The target is a winged helix-turn-helix transcriptional regulator from Luteolibacter: MSGTKTRLRAGLKEQGKALAGARKPLALGHPVRWALIREVAFHGPLPVKELAQRLGVDRPALSSHLPQLLECGIVAVFPDPGGDARRRCIGLSESATCHQNGHGLEVDFGELVVRFGEKGE

The starting design is a 92-residue minibinder: PEVEVFGSGRPARITVRRERDRITVTVYDSRGRVLLRVSTVVDPRRSVEEQVRDILRILAEYGVPVERVYSPLLVPIMIYEEDAEVEIRLPQ

Backbone model:
């Protein structure tokens, strides 16, 4: 009897980990969200308006993608360096590790690692 | 797509690598042994969705858990990258 209870708990724990770990690949599996991550990985935190301009999408469309990235911890909100408290800057989560090397940029989110190659320096 | 089967086992790590016009998906077990490799040349005349679907169908046939999470990254890689890699570590 106690062995069955223990296996059920282990199964629920593993199911929870699987769902949590799987959220980051799903969140990056969209062209706009992928392009956003590339921009902030190379340039640091940027205001939503500027991201929309760089990505060539309108601001409401970009804003509709942010909850998925925020909820899974891929990005975070940062203060505007110019001091405007109403401007939201979006950047990589502080838990992400970003390494630039001679061949490109690597962003390590733990269960997901993205390596952008060096093209068009 | 070209398919190479190396063995059976539980997937533990998946890599998606784009090199110029070639995409290679490699599935590894927990010991780092390759289980499956699927490779294709991106065809700009075909829709991205159709080409992704072809790769996903093959992965699913070999028991790779594709329908929820791990395969959507093929779309932005086909669209935006000519030199990139994604590594996905599957929970155990």
């Amino acid at each position: 009897m106690s062995g069955t209870k223990t296996r059920l708990r282990a199964g629920l724990k593993e199911q929870g980990k699987a769902l949590a770990g799987a959220r980051k690949p799903l969140a990056l599996g969209h062209p706009v969200r992928w392009a956003l991550i590339r921009e902030v990985a190379f340039h640091g935190p940027l205001p939503v308006k500027e991201l929309a301009q760089r990505l060539g999408v309108d601001r409401p469309a970009l804003s509709s993608h942010l909850p998925q990235l925020l909820e899974c911890g891929i990005v975070a909100v940062f203060p505007d360096p110019g001091g405007d408290a109403r401007r939201r800057c979006i950047g990589l989560s502080e838990s992400a590790t970003c390494h630039q090397n001679g061949h490109g940029l690597e962003v390590d989110f733990g269960e997901l690692v993205v390596r952008f190659g060096e093209k068009g320096e | 797509p070209e398919v190479e089967v190396f063995g059976s086992g539980r997937p533990a790590r998946i890599t998606v690598r784009r090199e110029r016009d070639r995409i290679t998906v490699t599935v590894y077990d927990s010991r780092g042994r390759v289980l499956l490799r699927v490779s294709t040349v991106v065809d700009p005349r075909r829709s991205v969705e159709e080409q992704v679907r072809d790769i996903l169908r093959i992965l699913a046939e070999y028991g790779v858990p594709v329908e929820r999470v791990y395969s959507p990254l093929l779309v932005p890689i086909m669209i935006y990258e000519e030199d990139a890699e994604v590594e996905i570590r599957l929970p155990q």

The binder's second helix lies against a largely nonpolar target surface including Pro25, Pro31 and Trp34, while its last strand pairs with the target strand containing Val113 and Arg115. All structures and binding effects here are computed, not measured. Every substitution is in the binder, and each variant is built on the running best.

The binder carrying valine 69 to proline and isoleucine 77 to valine is predicted to match the running best. Pro69 rests on target Pro25, which valine only grazed, and Val77 still meets target Trp34. Binder Val86 loses target Val114. The starting design stays.

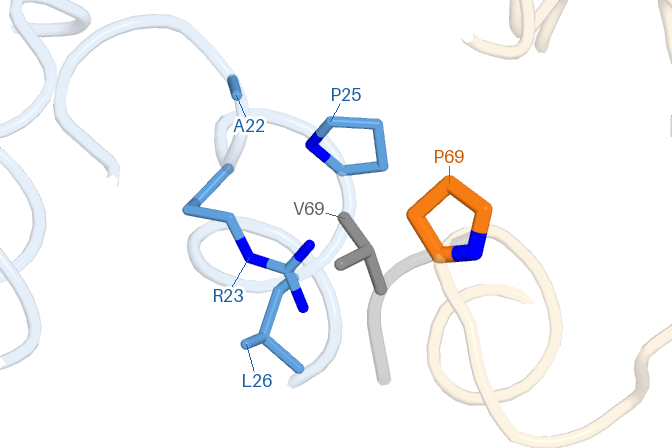
Valine 69 to proline near target Ala22 and Pro25, with the old side chain gray, the new one orange and target residues blue. Only one of the repeated predictions is pictured each time, with dashes for its possible hydrogen bonds; the description keeps to bonds found in a majority of the models.

With glutamate 81 to glycine and glutamate 82 to asparagine, binding is expected to stay level. Gly81 gives up a hydrogen bond to target Trp34 and a salt bridge to Arg38. Asn82 reaches target Arg38 and hydrogen-bonds to the Glu121 backbone, which may compensate.

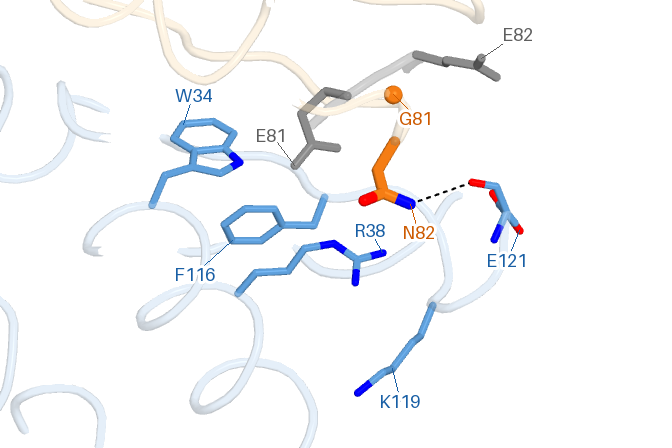
Glutamate 81 to glycine and glutamate 82 to asparagine, with target Trp34, Arg38 and Glu121.

For valine 69 to isoleucine with valine 86 to alanine, the computed call is neutral. Ile69 finds target Leu19, while the small Ala86 loses target Trp34 and Val114. Binder Arg89 gains a salt bridge to target Asp108, so gains and losses may cancel.

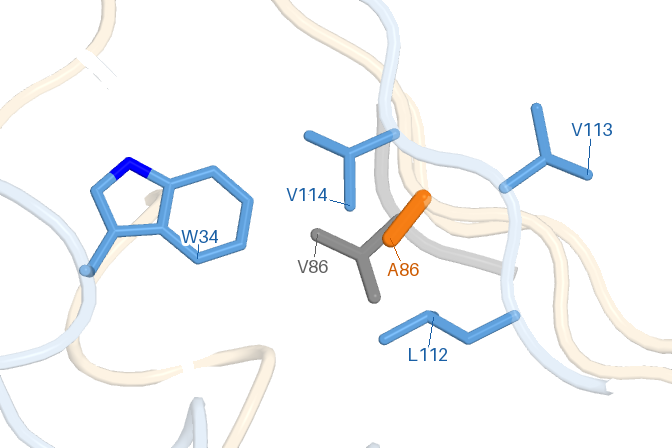
Valine 86 to alanine, with target Trp34 and Val114.

With glutamate 85 to arginine and glutamine 92 to phenylalanine, predicted affinity falls. Position 85 keeps its backbone hydrogen bond to target Arg115, but like charges replace their salt bridge. Binder Glu87 also loses its bridge to Arg115, although Asp83 gains one. Position 92 makes no steady contact before or after.

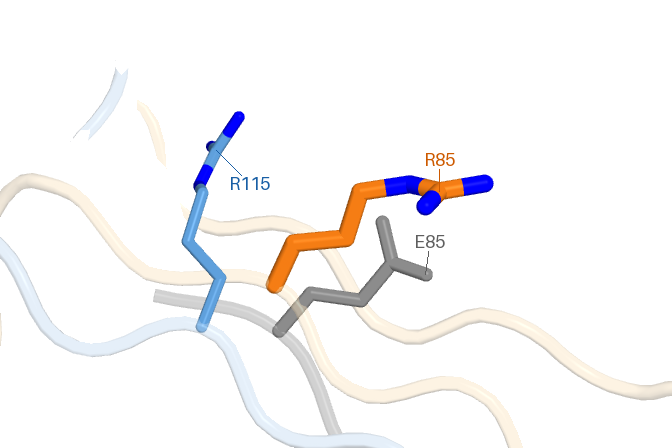
Glutamate 85 to arginine, with target Arg115.

Valine 86 to phenylalanine with glutamate 87 to aspartate is predicted to be, in a word, worse. Phe86 trades target Trp34 for Leu112. Asp87 retains the backbone bond to target Val113 but loses the Arg115 salt bridge, plausibly because it is shorter. Either substitution could be responsible.

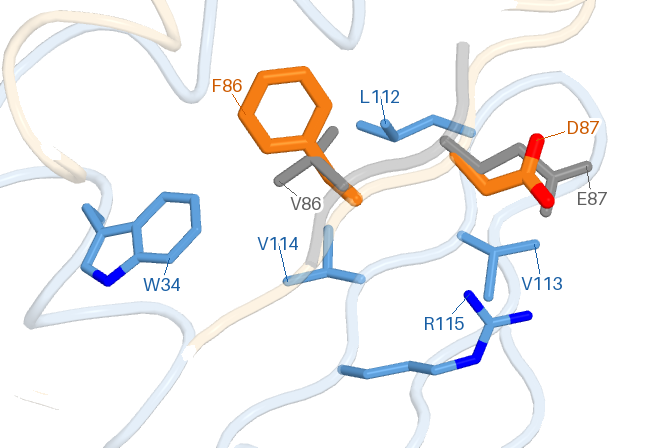
Valine 86 to phenylalanine and glutamate 87 to aspartate, with target Trp34, Leu112 and Arg115.

According to the prediction, glutamate 85 to lysine with glutamine 92 to phenylalanine weakens the binder's hold. Positions 85 and 87 again lose their salt bridges to target Arg115. A positive charge here seems unsuitable, though both charge reversals also carry Phe92, which still has no steady contact.

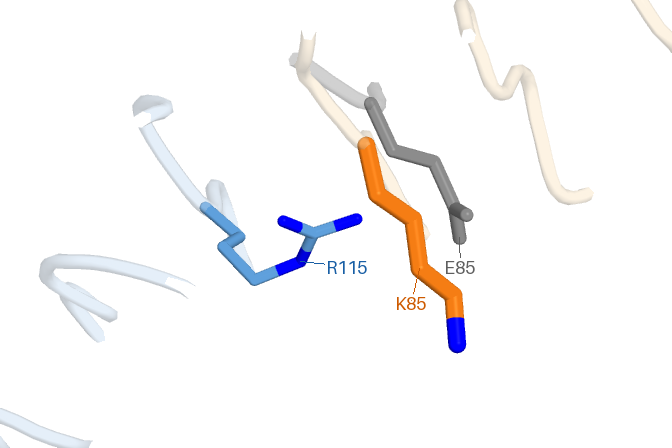
Glutamate 85 to lysine, with target Arg115.

The binder carrying threonine 40 to valine and serine 71 to glycine is predicted to outperform the running best. Neither position steadily touches the target before or after. The pose shifts, parting binder Leu73 from target Trp34 and binder Glu81 from target Phe116, so the contacts do not explain the gain. Both substitutions are carried forward.

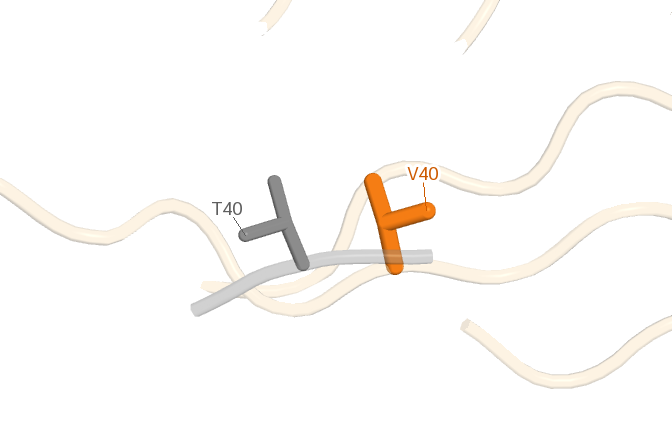
Threonine 40 to valine, with no target residue close enough to draw.

Once glutamate 19 to arginine and arginine 68 to tyrosine are introduced, binding is expected to increase. Arg68 only brushed target Leu26, whereas Tyr68, in a different pose, lies against target Leu19, Gly21 and Ala22. A flat aromatic ring plausibly suits these small or nonpolar residues better than a flexible, charged chain. Binder position 19 has no steady contact in either form, though an indirect effect is possible. This variant becomes the running best.

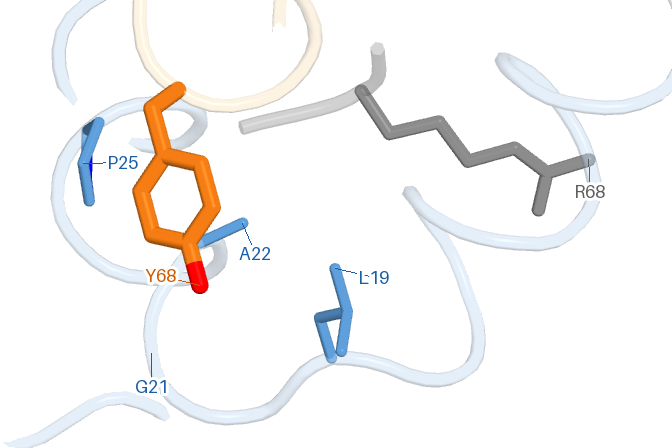
Arginine 68 to tyrosine, with the old binder laid onto the new pose, beside target Leu19, Gly21 and Ala22.

For glutamate 67 to serine with glycine 71 to alanine, the computed call is unfavorable. The short Ser67 loses glutamate's packing against target Gln15 and Leu19. Gly71 skimmed target Pro25, Leu26, Leu28 and Gly29, so an added methyl group may crowd this approach. The pose shifts, and binder Tyr68 loses target Gly21.

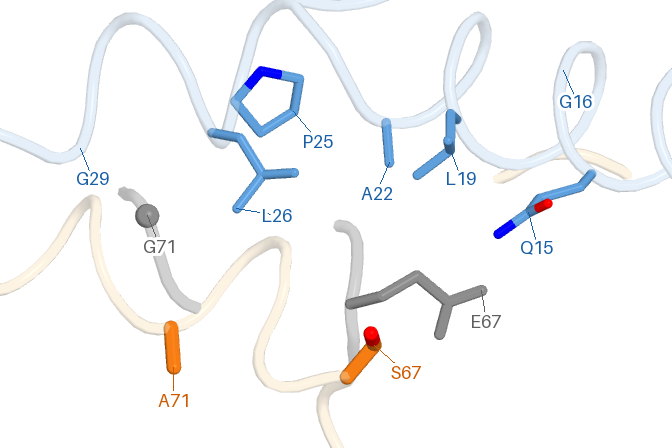
Glutamate 67 to serine and glycine 71 to alanine, with target Gln15, Leu19, Pro25 and Gly29.

With proline 1 to asparagine and valine 86 to isoleucine, predicted affinity drops. Position 1 stays out of steady contact. Val86 met target Leu28 and Trp34, but Ile86 keeps only Trp34. The pose shifts, and binder Tyr68 and Leu74 lose target Gly21 and Gly29, respectively. Which substitution causes this is unclear.

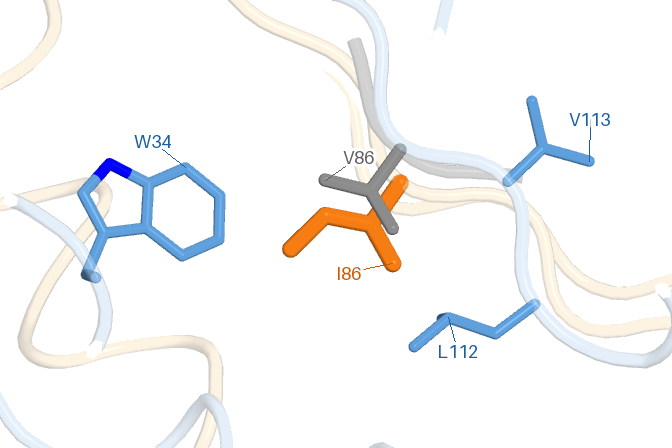
Valine 86 to isoleucine, with the old binder laid onto the new pose, beside target Trp34, Leu112 and Val113.

The predicted effect of arginine 20 to glycine with valine 86 to isoleucine is neutral. Loop position 20 has no steady contact either way, and Ile86 keeps target Leu28 while binder Pro76 picks up target Trp34. Isoleucine can apparently be accommodated. The running best is unchanged.

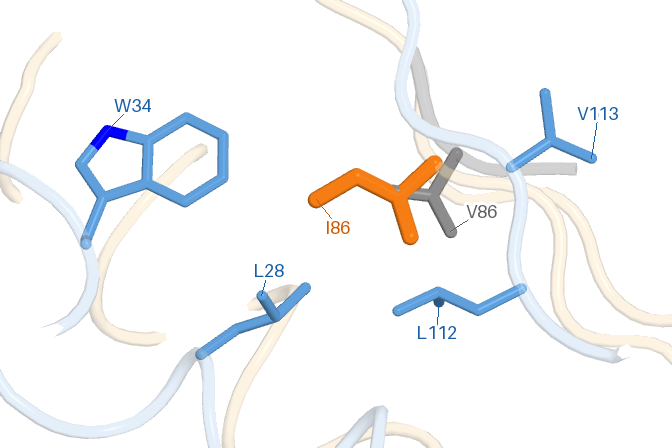
Valine 86 to isoleucine, with target Leu28 and Trp34.

According to the prediction, tyrosine 68 to valine with valine 86 to isoleucine makes the binder worse at holding the target. Val68 meets only target Ala20, leaving the patch the ring covered, and Ile86 loses target Leu28. The pose shifts, and binder Leu74 and Val75 leave target Gly29. Nonpolar character alone seems insufficient at position 68.

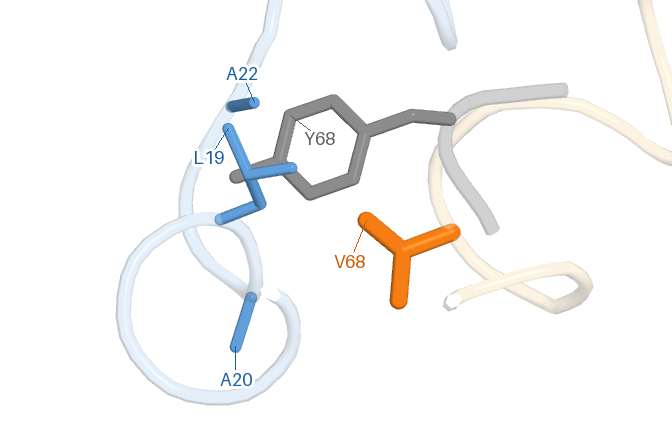
Tyrosine 68 to valine, with the old binder laid onto the new pose, beside target Leu19, Ala20 and Ala22.

The binder carrying glutamate 67 to histidine and tyrosine 68 to arginine is predicted to underperform the running best. In a different pose, His67 has no steady contact and Arg68 only grazes target Leu26. Losing both residues' packing around target Leu19 probably accounts for the decline.

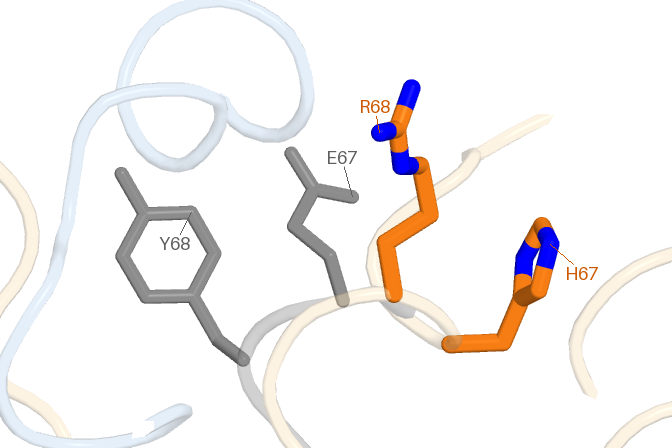
Glutamate 67 to histidine and tyrosine 68 to arginine, with the old binder laid onto the new pose and no target residue close enough to draw.

With glutamate 67 to leucine and valine 86 to isoleucine, binding is expected to decrease. Leu67 does not reproduce glutamate's packing on target Gln15 and Leu19, and Ile86 trades target Leu28 for Leu112. As the pose shifts, binder Tyr68 loses target Gly21 and Ala22, suggesting that Glu67 helps seat its neighbor.

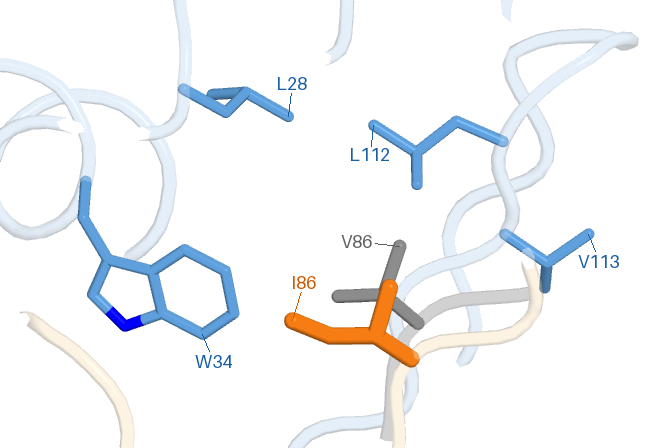
Valine 86 to isoleucine, with target Leu28, Trp34 and Leu112.

For arginine 53 to glutamate with tyrosine 68 to arginine, the computed call is unfavorable. Neither new residue steadily touches the target, and position 53 did not before. Losing the ring's contacts is the likelier cause, despite a new salt bridge from binder Arg19 to target Glu118.

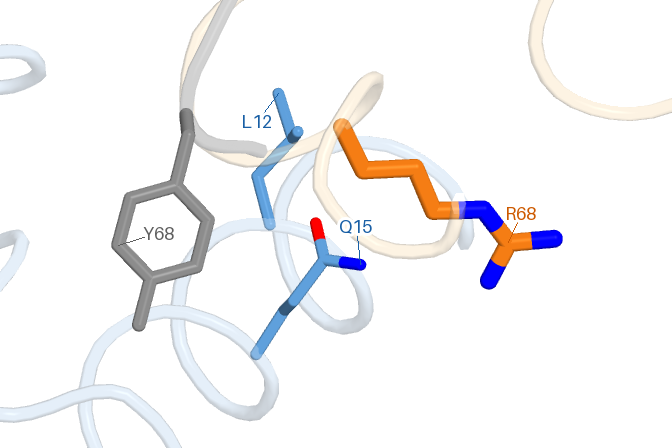
Tyrosine 68 to arginine, with the old binder laid onto the new pose, beside target Leu12 and Gln15.

With serine 30 to lysine and valine 86 to isoleucine, predicted affinity stays about where it was. Loop position 30 remains out of steady contact, and Ile86 preserves valine's packing on target Leu28 and Trp34, consistent with a conservative exchange. Neither is carried forward.

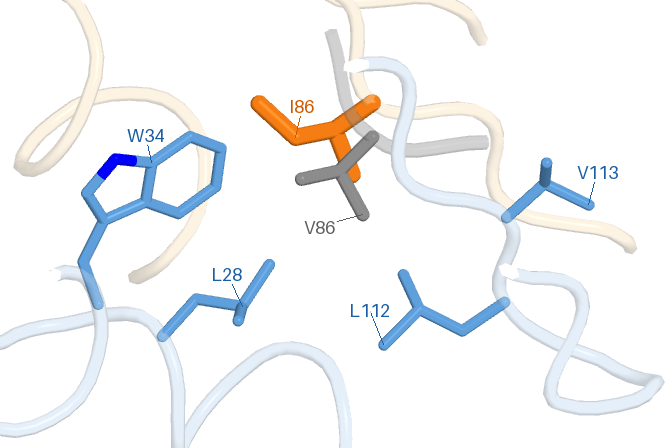
Valine 86 to isoleucine, with target Leu28 and Trp34.

Proline 72 to serine with valine 75 to isoleucine is predicted to bind worse. The polar Ser72 gives up proline's packing on target Pro25. The larger Ile75 loses target Gly29 and Trp34 and only brushes Pro31. The pose shifts, suggesting a disturbed helix fit, though the two effects cannot be separated.

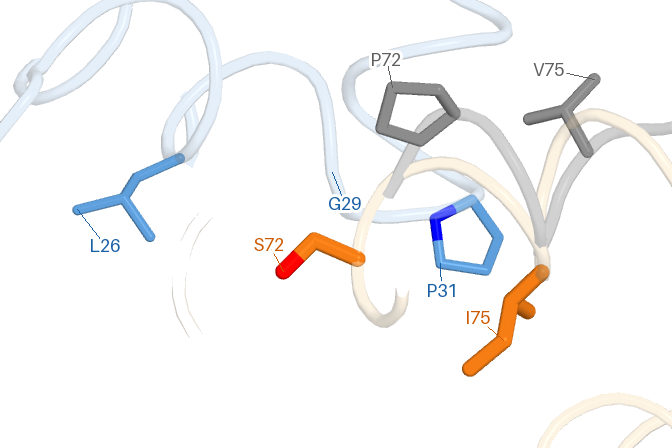
Proline 72 to serine and valine 75 to isoleucine, with the old binder laid onto the new pose, beside target Leu26, Gly29 and Pro31.

The best design overall carries glutamate 19 to arginine, threonine 40 to valine, arginine 68 to tyrosine and serine 71 to glycine. It is predicted to bind far better than the start, with a confidently modelled interface: PEVEVFGSGRPARITVRRRRDRITVTVYDSRGRVLLRVSVVVDPRRSVEEQVRDILRILAEYGVPVEYVYGPLLVPIMIYEEDAEVEIRLPQ

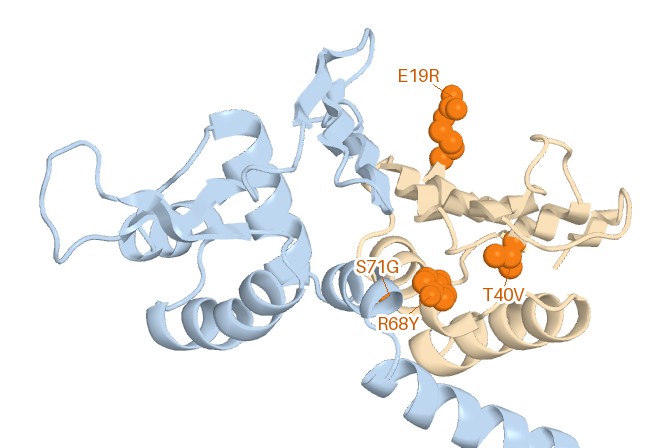
The final complex, target pale blue and binder pale orange, with side chains that differ from the start as orange spheres.

The predictions favor a closely fitted helix beside a paired strand, although no substitution was tested alone. On the binder's helix, they favor glutamate at 67 against target Gln15 and Leu19, tyrosine at 68 over target Leu19, Gly21 and Ala22, and glycine at 71. Compact, nonpolar Pro72 and Val75 cover target Pro25, Gly29 and Trp34, supported by binder Val66, Tyr70, Leu74 and Met78.

Along the binder's strand, they favor glutamates at 85 and 87 facing target Arg115, and a modest aliphatic residue at 86 against target Leu28 and Trp34, where isoleucine brings no gain over valine. Backbone hydrogen bonds from binder positions 83, 85, 87 and 89 align the strands, flanked by salt bridges from binder Glu82 to target Arg38 and binder Arg89 to target Asp108. The predictions argue against a positive charge at 85, a shorter acid at 87 combined with a bulky ring at 86, replacing Glu67 or Tyr68, and disturbing the close fit at 71, 72 and 75.